# A nanobody against phosphoribosyl-AMP cyclohydrolase, one variant at a time

The residue to watch at this site is a lysine. It stands in a loop of the target beside a tyrosine, so it offers a positive charge on the edge of a greasy, partly aromatic patch. Arginines and glutamates lie around it, and a binder has to satisfy both characters at once.

The target was phosphoribosyl-AMP cyclohydrolase from the TACK group of archaea, an enzyme of histidine biosynthesis. The binder was a nanobody. Everything here, poses and binding effects alike, was computed; nothing was measured.

Target sequence: MRLSRSEAERIADKVNFEKLDGLVPVIVQDESTGAVLMQAFMNREALILTLETGLMHYWSRTRRRIWLKGESSKHYSLLRNAILDCDNDAILFKVRQIGPCCHTGKYSCFHKPIL

Starting nanobody: QVQLQESGGGLVQPGGSLRLSCAASGLTSSIIFMGWFRQAPGKEREFVAMILVDVGDTDYADSVKGRFTISRDNGKNTVYLQMDSLKPEDTAVYYCAAVDRRRIRSGRLSSAKSWGQGTQVTVSS

The predicted pose of the binder on its target:
Amino acid sequence: MRLSRSEAERIADKVNFEKLDGLVPVIVQDESTGAVLMQAFMNREALILTLETGLMHYWSRTRRRIWLKGESSKHYSLLRNAILDCDNDAILFKVRQIGPCCHTGKYSCFHKPIL
Amino acid sequence: QVQLQESGGGLVQPGGSLRLSCAASGLTSSIIFMGWFRQAPGKEREFVAMILVDVGDTDYADSVKGRFTISRDNGKNTVYLQMDSLKPEDTAVYYCAAVDRRRIRSGRLSSAKSWGQGTQVTVSS
């Protein structure tokens, strides 16, 4: 569940951050429902913080900083599992979601159909 | 800074119960979680339980699930660890920890944790 810094660093070393200038895309899925909650990006330190704290952290490309999911809203995403994709350049996270995931108040950020 | 003070440790027989307390003081408004870690002699410090202080959600190490309960006093910055069905393997120094969300933003989790001085729990006949 929660890892030491050295364990988190060893896991982060498995991830290929080179393709996107130090970032990887991450998909966040509700462990209990299977629903996709959001898509975001991590740099290496955001991944390490996520592994050390058990709380999802992301890299904001707009604000150019790490942010804790739920920092303002208190709607944290609790880390349950992390699965690296076949090319090691994307991560699927399974989480326990506290409250609505999206800043719009919706359960999932994928709430705006285009079809 | 956050200061943490543990209390409630002691000697108890196997199968007994004990309740630990941790009071937080100082700059407590940015604490995101408080929790308990323990360290047995010759072992590394290990996670026991944590609570998200603003929401009340909890998480536990597998070794203590169903036996330990973490809780929080809404009117104070105090968390409790109720330890039931204690076993000799639970013997350790128990440390309270708090994580401040402002310090996480600086990118250094090691500096984001505040630790108490620890309280000894001994389970023996």
């Amino acid at each position: 569940m929660r890892l030491s810094r050295s364990e988190a660093e060893r896991i982060a070393d498995k991830v290929n951050f080179e393709k996107l200038d130090g970032l990887v895309p991450v998909i966040v899925q509700d462990e209990s429902t299977g629903a996709v909650l959001m898509q975001a990006f991590m740099n290496r330190e955001a991944l390490i913080l996520t592994l050390e704290t058990g709380l999802m952290h992301y890299w904001s490309r707009t604000r150019r900083r790490i942010w804790l999911k739920g920092e303002s809203s208190k709607h944290y995403s609790l880390l349950r599992n992390a699965i690296l994709d076949c090319d090691n350049d994307a991560i699927l996270f399974k989480v326990r979601q506290i409250g609505p995931c999206c800043h719009t108040g919706k359960y999932s950020c994928f709430h705006k159909p285009i079809l | 800074q956050v200061q943490l003070q543990e209390s409630g440790g002691g000697l108890v027989q196997p199968g007994g119960s004990l309740r630990l307390s941790c009071a937080a003081s100082g700059l407590t408004s940015s604490i995101i979680f408080m929790g308990w870690f323990r360290q047995a002699p010759g072992k590394e410090r290990e996670f026991v339980a944590m609570i998200l202080v603003d929401v009340g959600d909890t998480d536990y190490a597998d070794s203590v699930k169903g036996r330990f309960t973490i809780s929080r006093d809404n009117g104070k910055n105090t968390v409790y660890l109720q330890m039931d069905s204690l076993k000799p393997e639970d013997t350790a120094v128990y440390y309270c920890a708090a994580v401040d969300r402002r310090r996480i933003r600086s990118g250094r989790l090691s500096s984001a944790k505040s630790w108490g001085q620890g309280t000894q729990v001994t389970v023996s006949s």

Residues are numbered sequentially along each chain. The lysine is K74 and its neighbor is Y76. In the starting model, the binder's D54, in CDR2, formed a salt bridge with K74, while L52 lay against L55 and Y76 of the target. In CDR3, R105 paired with the target's E71. This was the first template, and each variant was compared with the template of its moment.

## I32->V + L52->F

The first variant carried two mutations. I32, in CDR1, rested against the target's L68, and L52, in CDR2, covered L55 and Y76. Valine trimmed the first side chain; phenylalanine made the second larger and aromatic.

This variant is expected to be a much weaker binder, so the template stayed as it was. The model gave no dependable placement for either new side chain. A poor fit of the larger ring is possible, but the pair cannot be separated.

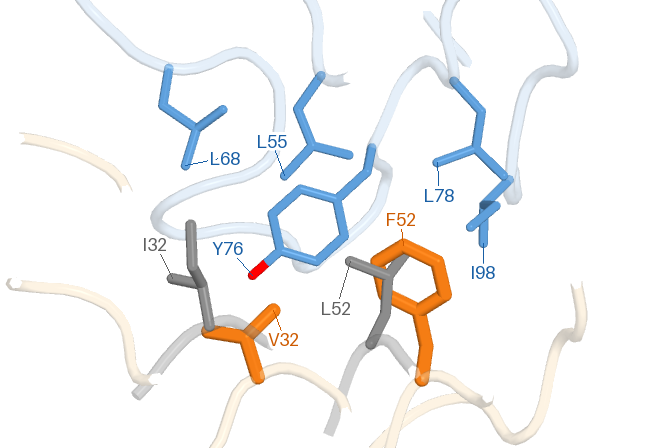
Close-up of I32->V and L52->F, with the old side chains in gray, the new ones in orange and the target's L55, L68, Y76, L78 and I98 in blue. These views use one predicted model apiece and draw its polar contacts as dashes; only those that persist from model to model count as bonds in the text.

## I104->L + S106->R

Both mutations fell in CDR3. I104 sat against the target's H57, and S106 had no lasting contact with the target.

Predicted binding is improved, and this variant became the template. L104 now rested against T53 instead of H57, while R106 still found no steady partner. Elsewhere, I32 gained contact with L55. The moved leucine is the more visible change, though the credit belongs to the pair.

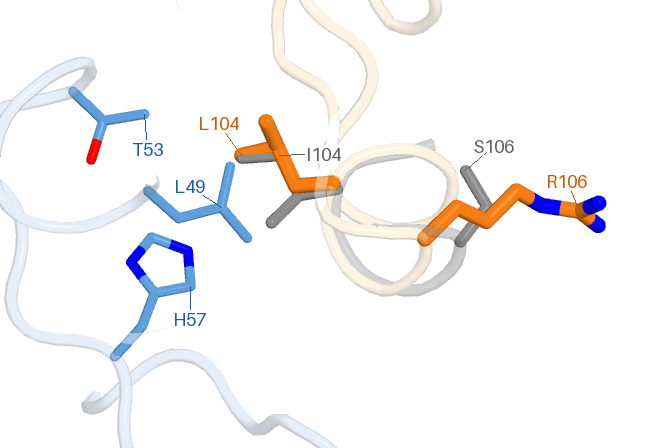
Close-up of I104->L and S106->R, with the target's L49, T53 and H57.

## L104->I + R105->S

Here position 104 returned to isoleucine, next to a second CDR3 mutation. In the template, L104 touched T53. R105 made a salt bridge with E71, though it also sat near the positively charged R65.

The variant is expected to be a weaker binder, and the template was kept. I104 went back to H57, S105 held nothing steadily, and the binder settled in a somewhat different pose. Serine has no charge to offer E71, which probably contributed, but the isoleucine may have too.

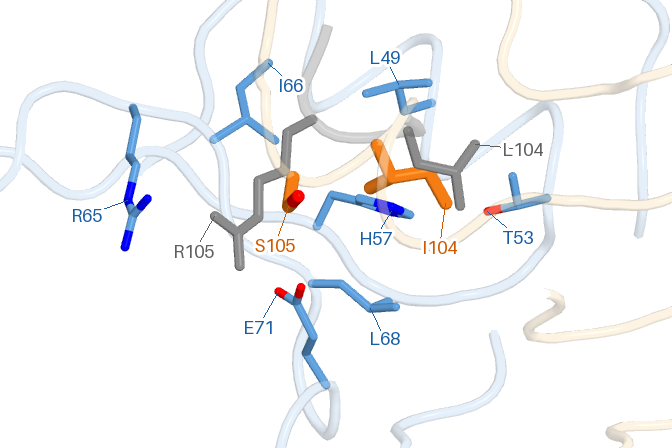
Close-up of L104->I and R105->S, with the target's L49, T53, H57, R65, I66, L68 and E71.

## D57->E + L104->F

D57, in CDR2, lay against the target's L78, and L104 against T53. Glutamate kept the charge on a longer chain; phenylalanine brought a larger, aromatic side chain to CDR3.

This combination is expected to reduce affinity, and it was not carried forward. Yet the new contacts looked generous: E57 formed a salt bridge with R96, and F104 reached L49, T53, H57 and L68. I32 lost L55 and V55 lost I98, but the contacts do not really explain the result.

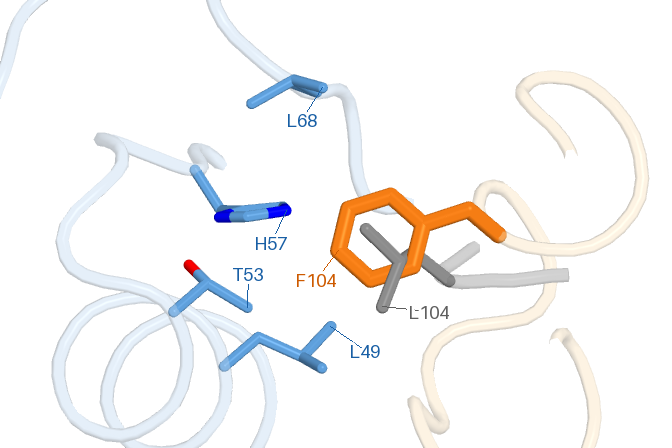
Close-up of L104->F, with the target's L49, T53, H57 and L68.

## D54->F + L109->K

D54 held K74 through a salt bridge and also hydrogen-bonded to Y76. L109, in CDR3, sat against E52 and T53.

Predicted binding is reduced, and the template stood. F54 still lay against K74, but the salt bridge and the hydrogen bond were gone. K109 only grazed R5, and the pose moved. Losing a negative charge opposite a lysine is a likely part of the cost; how much K109 added is unknown.

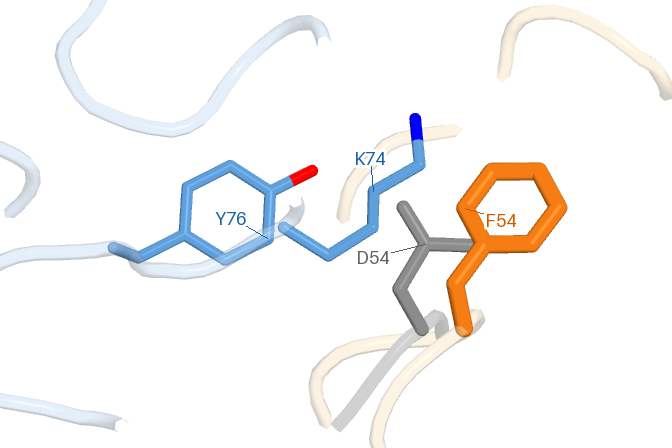
Close-up of D54->F, with the target's K74 and Y76.

## L52->M + D57->F

Two CDR2 positions changed together. L52 was in contact with L55, and D57 with L78. Methionine kept the first position greasy, while phenylalanine replaced an acid with an aromatic ring.

The variant is expected to be a far weaker binder, and the template was unchanged. Neither new side chain was placed reliably, so the contacts offer no explanation and neither mutation can be singled out.

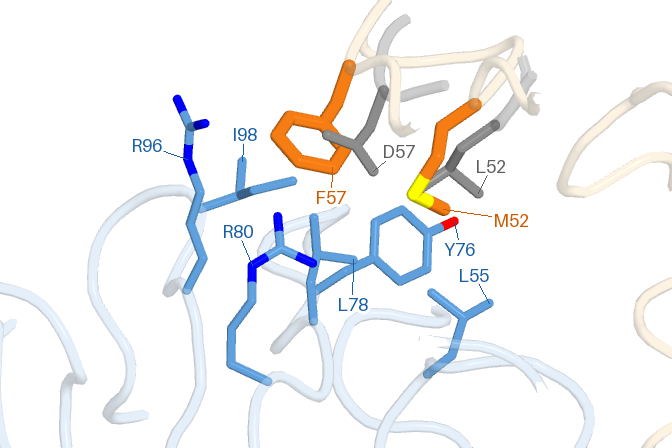
Close-up of L52->M and D57->F, with the target's L55, Y76, L78, R80, R96 and I98.

## D54->R + R105->V

This variant altered two charged residues: D54, with its salt bridge to K74 and hydrogen bond to Y76, and R105, with its salt bridge to E71.

It is expected to reduce affinity sharply, and the template remained. Again there was no trustworthy pose to read. On charge alone, an arginine facing K74 should be repelled, and a valine cannot pair with E71, so either change could plausibly have hurt.

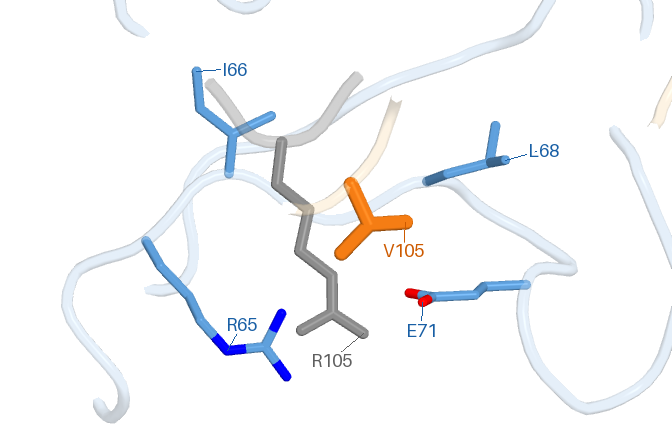
Close-up of R105->V, with the target's R65, I66, L68 and E71.

## D59->Q + G107->M

D59, at the far end of CDR2, made only light contact with M1 and R2. G107, in CDR3, brushed R5 and L49.

Predicted binding is reduced, so the template was retained. Q59 gained a hydrogen bond to R2, while M107 made only fleeting contact with E45, L49 and I66. The pose moved, and I32 came away from L55. Glutamine is neutral, so it may have given up a useful negative charge near R2, but M107 clouds that reading.

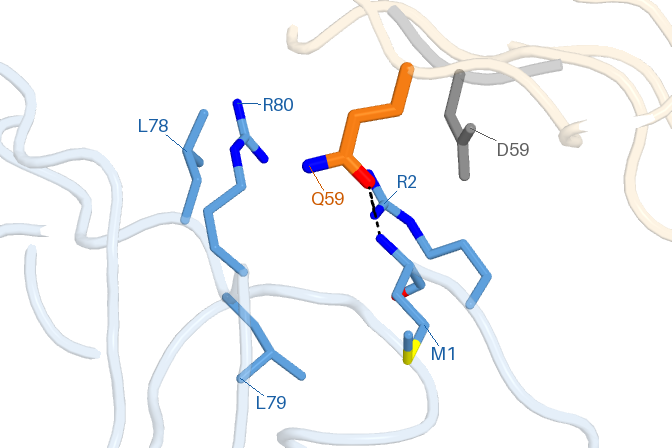
Close-up of D59->Q, with the target's M1, R2, L78, L79 and R80.

## G107->S

This was a single mutation, at the glycine that brushed R5 and L49. Serine added a small polar side chain.

Predicted binding is essentially unchanged, and the template was kept. S107 had no lasting contact. The pose did rearrange: I32 lost L55, while D57 exchanged L78 for I98. A small side chain with no firm partner probably had little to add.

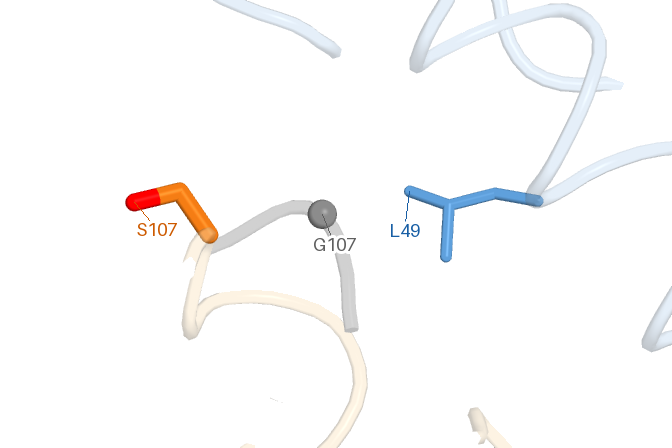
Close-up of G107->S, with the target's L49.

## D57->Y + D59->K

Two CDR2 aspartates were replaced. D57 lay against L78, and D59 lightly touched M1 and R2.

The variant is expected to be a weaker binder and went no further. Y57 kept the contact with L78, and K59 just reached M1. Elsewhere, D54 lost its salt bridge with K74. Removing two negative charges, and adding a positive one near R2, likely suited this basic part of the target poorly.

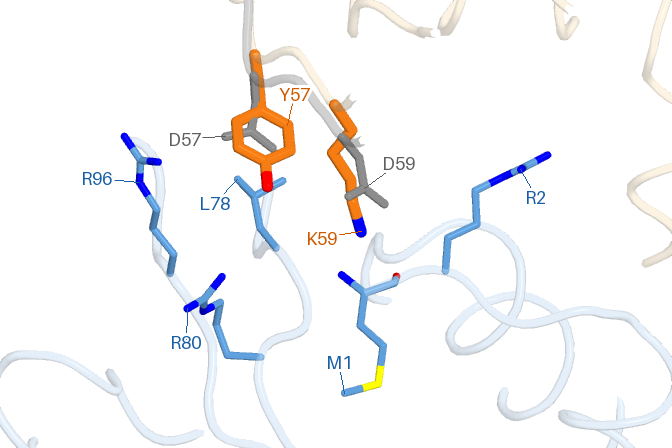
Close-up of D57->Y and D59->K, with the target's M1, R2, L78, R80 and R96.

## L52->F + G107->L

Phenylalanine returned at position 52, this time with a leucine at 107. L52 touched L55; G107 grazed R5 and L49.

Predicted binding is much reduced, and the template held. No reliable pose emerged for either residue. L52->F had now appeared in two variants with different partners, both with large predicted losses. That makes it a suspect, though it was never tested alone.

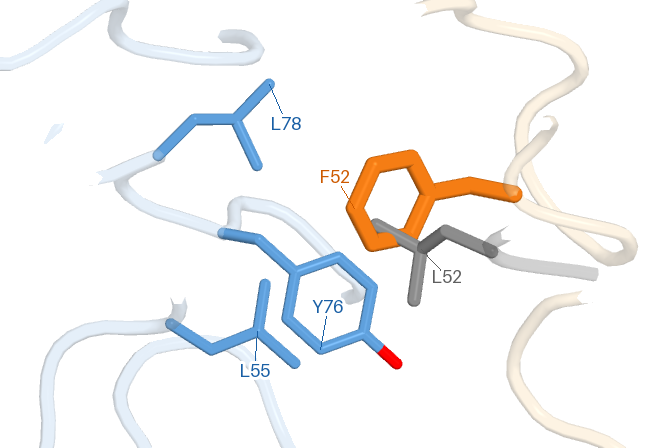
Close-up of L52->F, with the target's L55, Y76 and L78.

## L104->A

This single mutation cut back L104, the CDR3 leucine resting against T53.

It is expected to reduce affinity, and the template was not replaced. A104 made no steady contact, the pose changed, and L52 also let go of L55. With no other mutation present, the loss belongs to this position. Alanine was probably too small to fill the leucine's place.

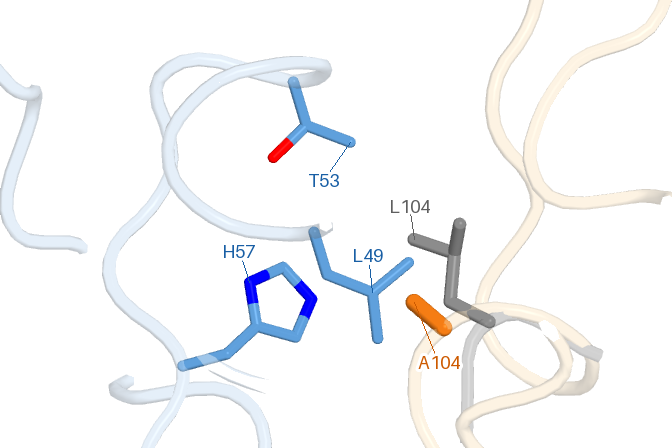
Close-up of L104->A, with the target's L49, T53 and H57.

## D59->L

D59 now changed alone, from an acid to a greasy side chain. The aspartate made light contact with M1 and R2.

The result is expected to be a weaker binder, and the template stayed. L59 touched the same two residues just as lightly, so contact alone does not account for the loss. The missing negative charge near R2 is the likelier reason.

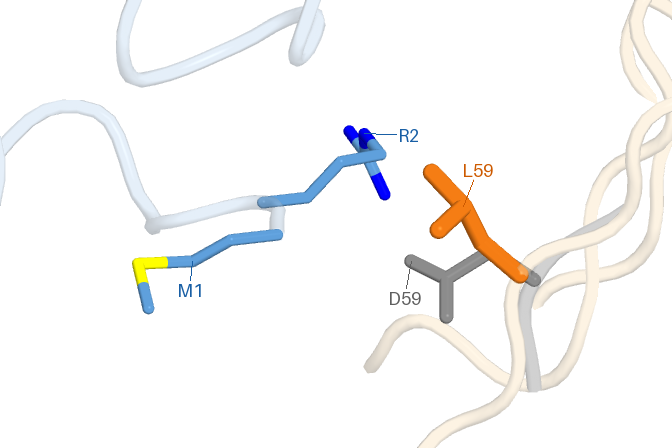
Close-up of D59->L, with the target's M1 and R2.

## L52->Y + R105->K

L52 was in contact with L55, and R105 was paired with E71. Tyrosine brought a ring with a hydroxyl; lysine kept the positive charge.

Predicted binding is reduced, and the template was kept. The new contacts looked respectable: Y52 touched L55 and L78 and hydrogen-bonded to the backbone of T53, while K105 preserved the salt bridge with E71. I32 lost Y76, but that hardly settles the matter, and the cause remains unclear.

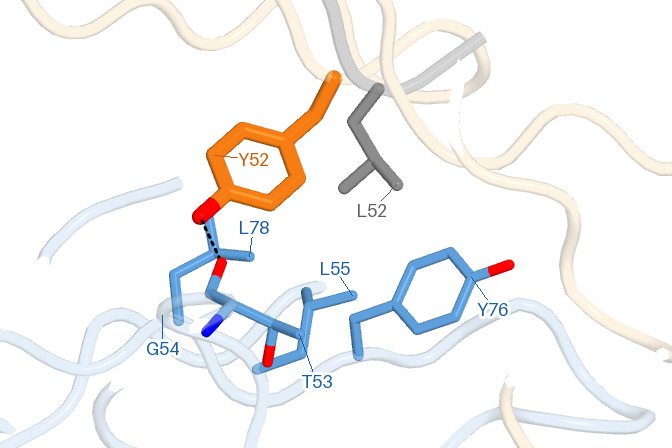
Close-up of L52->Y, with the target's T53, G54, L55, Y76 and L78.

## G107->W

Tryptophan, the largest side chain, replaced the glycine that brushed R5 and L49.

This variant is expected to be a weaker binder, and it was set aside. W107 made only slight contact with E52, the pose moved, and I32 lost L55. A large aromatic group with so little to rest against probably disturbed more than it gained.

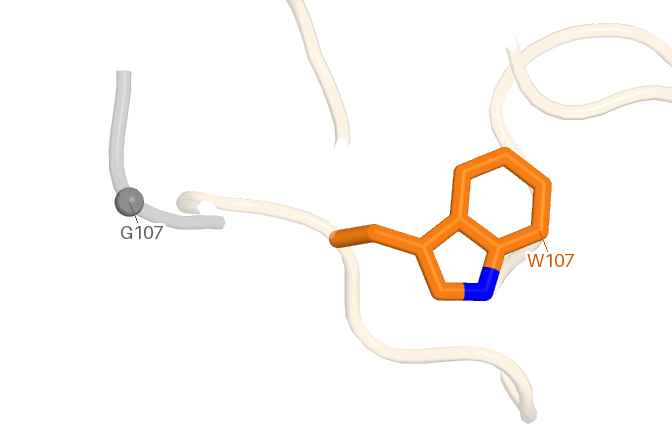
Close-up of G107->W, with the old binder laid onto the new pose and no target residue close enough to be drawn.

## F33->M

Attention now moved to CDR1, where F33 lay against T53 and L55. Methionine replaced the ring with a flexible chain.

Predicted binding is improved, and this variant became the template. M33 kept both contacts and added M1. The pose also adjusted: M50 met L78, and the backbone of T58 hydrogen-bonded to R96, although I32 gave up L55. The flexible methionine probably suited this greasy spot better than the rigid ring.

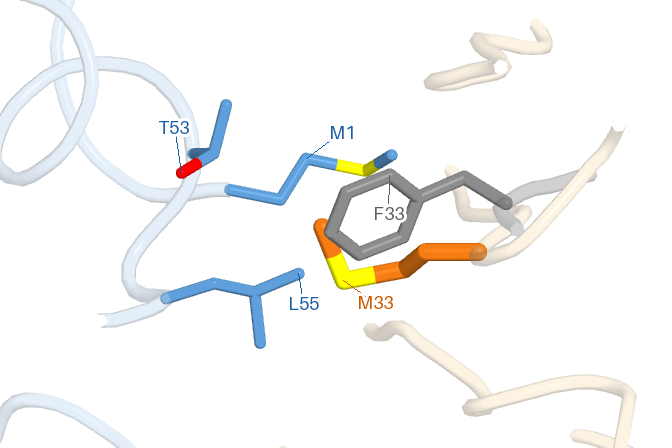
Close-up of F33->M, with the target's M1, T53 and L55.

## V55->I + K113->Y

V55, in CDR2, rested against K74. K113, late in CDR3, used its side chain to hydrogen-bond to the backbone of L3 and E52.

The pair is expected to enhance affinity, and it was carried forward as the template. I55 reached K74, Y76 and I98. Y113 kept a hydrogen bond to the backbone of E52 and also lay against E52 and T53. Both residues offered more surface for contact, which may explain the gain, but their shares cannot be divided.

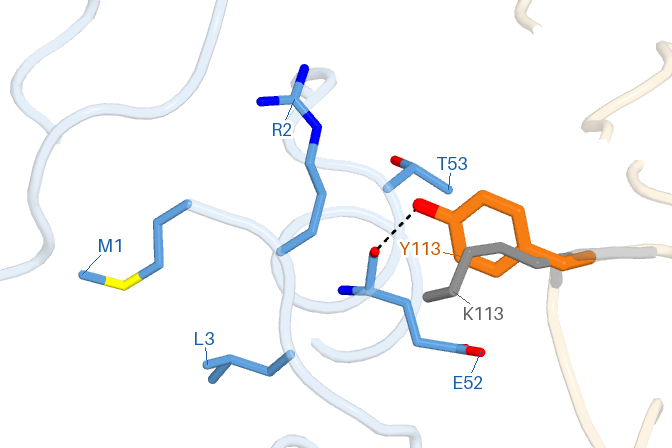
Close-up of K113->Y, with the target's M1, R2, L3, E52 and T53.

## S110->Y + A112->L

These CDR3 neighbors differed in their roles. S110 merely grazed R5, whereas A112 lay against E52 and hydrogen-bonded to it through its backbone.

Predicted binding is reduced, and the template was retained. Y110 found no steady partner. L112 lost the hydrogen bond and touched L49 and T53 only lightly, while I32 lost L68 and Y76. The added bulk probably disturbed a close fit, though which residue did so is open.

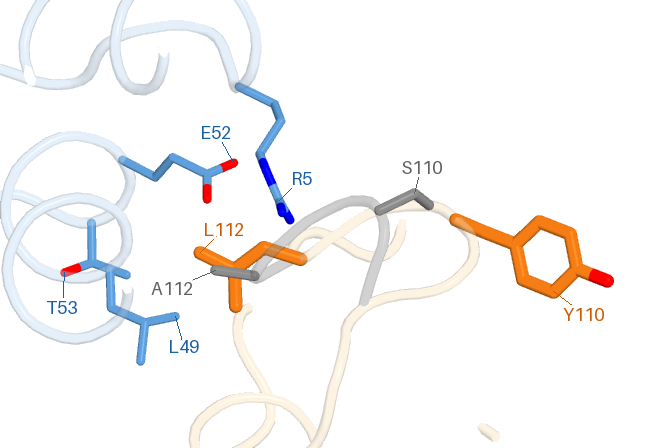
Close-up of S110->Y and A112->L, with the target's R5, L49, E52 and T53.

## T58->V + R101->A

T58, in CDR2, lightly touched R96. R101, in CDR3, formed a salt bridge with E71 but also sat near the positive K74.

Predicted binding is about level with the template, which was not replaced. V58 touched R96 as before, and A101 rested against E71 without a charge. Losing the salt bridge may have been offset by removing the repulsion from K74.

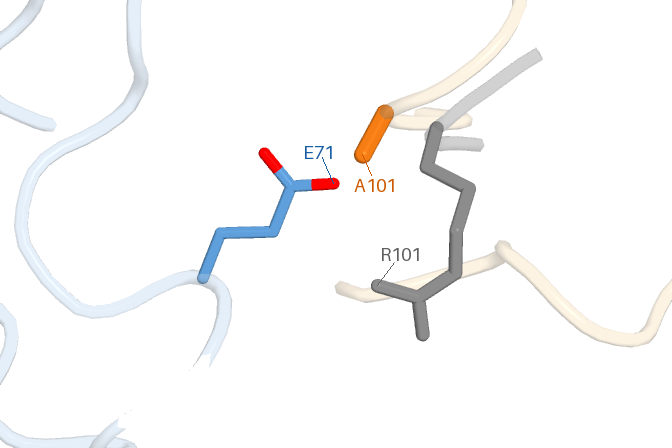
Close-up of R101->A, with the target's E71.

## The overall best design

The best design was the template reached with V55->I + K113->Y. It also carried F33->M, I104->L and S106->R, and it is expected to be a far stronger binder than the starting nanobody. Its modelled interface is only moderately confident.

Final nanobody: QVQLQESGGGLVQPGGSLRLSCAASGLTSSIIMMGWFRQAPGKEREFVAMILVDIGDTDYADSVKGRFTISRDNGKNTVYLQMDSLKPEDTAVYYCAAVDRRRLRRGRLSSAYSWGQGTQVTVSS

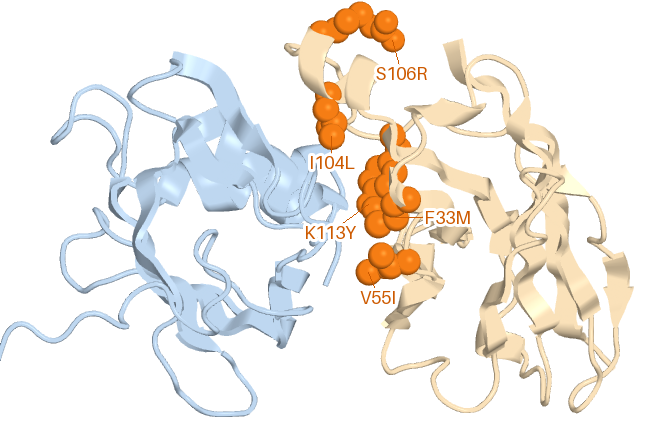
The whole final complex, with the target in pale blue, the binder in pale orange and the side chains that differ from the start as orange spheres.

## What this target wants from a binder

The predictions favor acids in CDR2. D54 faced K74, and both variants that replaced it were weaker, though each carried a second mutation. D59 has the clearest support: leucine alone was predicted to cost affinity, and glutamine and lysine fared no better in pairs. D57, which met R96 in the final model, is best kept too, but it was only ever changed alongside another residue.

Around this charged rim, the predictions favor fitted greasy side chains: methionine at 33, leucine at 104 and, with less certainty, leucine at 52 and isoleucine at 55. At 104, alanine alone was too little; isoleucine and phenylalanine also did worse, but in pairs.

In CDR3, a positive residue at 105 suits E71, and arginine is the safest choice, since even lysine came with a loss in its pair. R101 looked less critical. Tyrosine at 113 is promising, though it arrived together with I55.

What should be avoided is bulk without a partner, most clearly tryptophan at 107, and positive charge facing K74 or R2. New contacts alone are also a poor guide: several variants gained them and were still predicted to bind less well.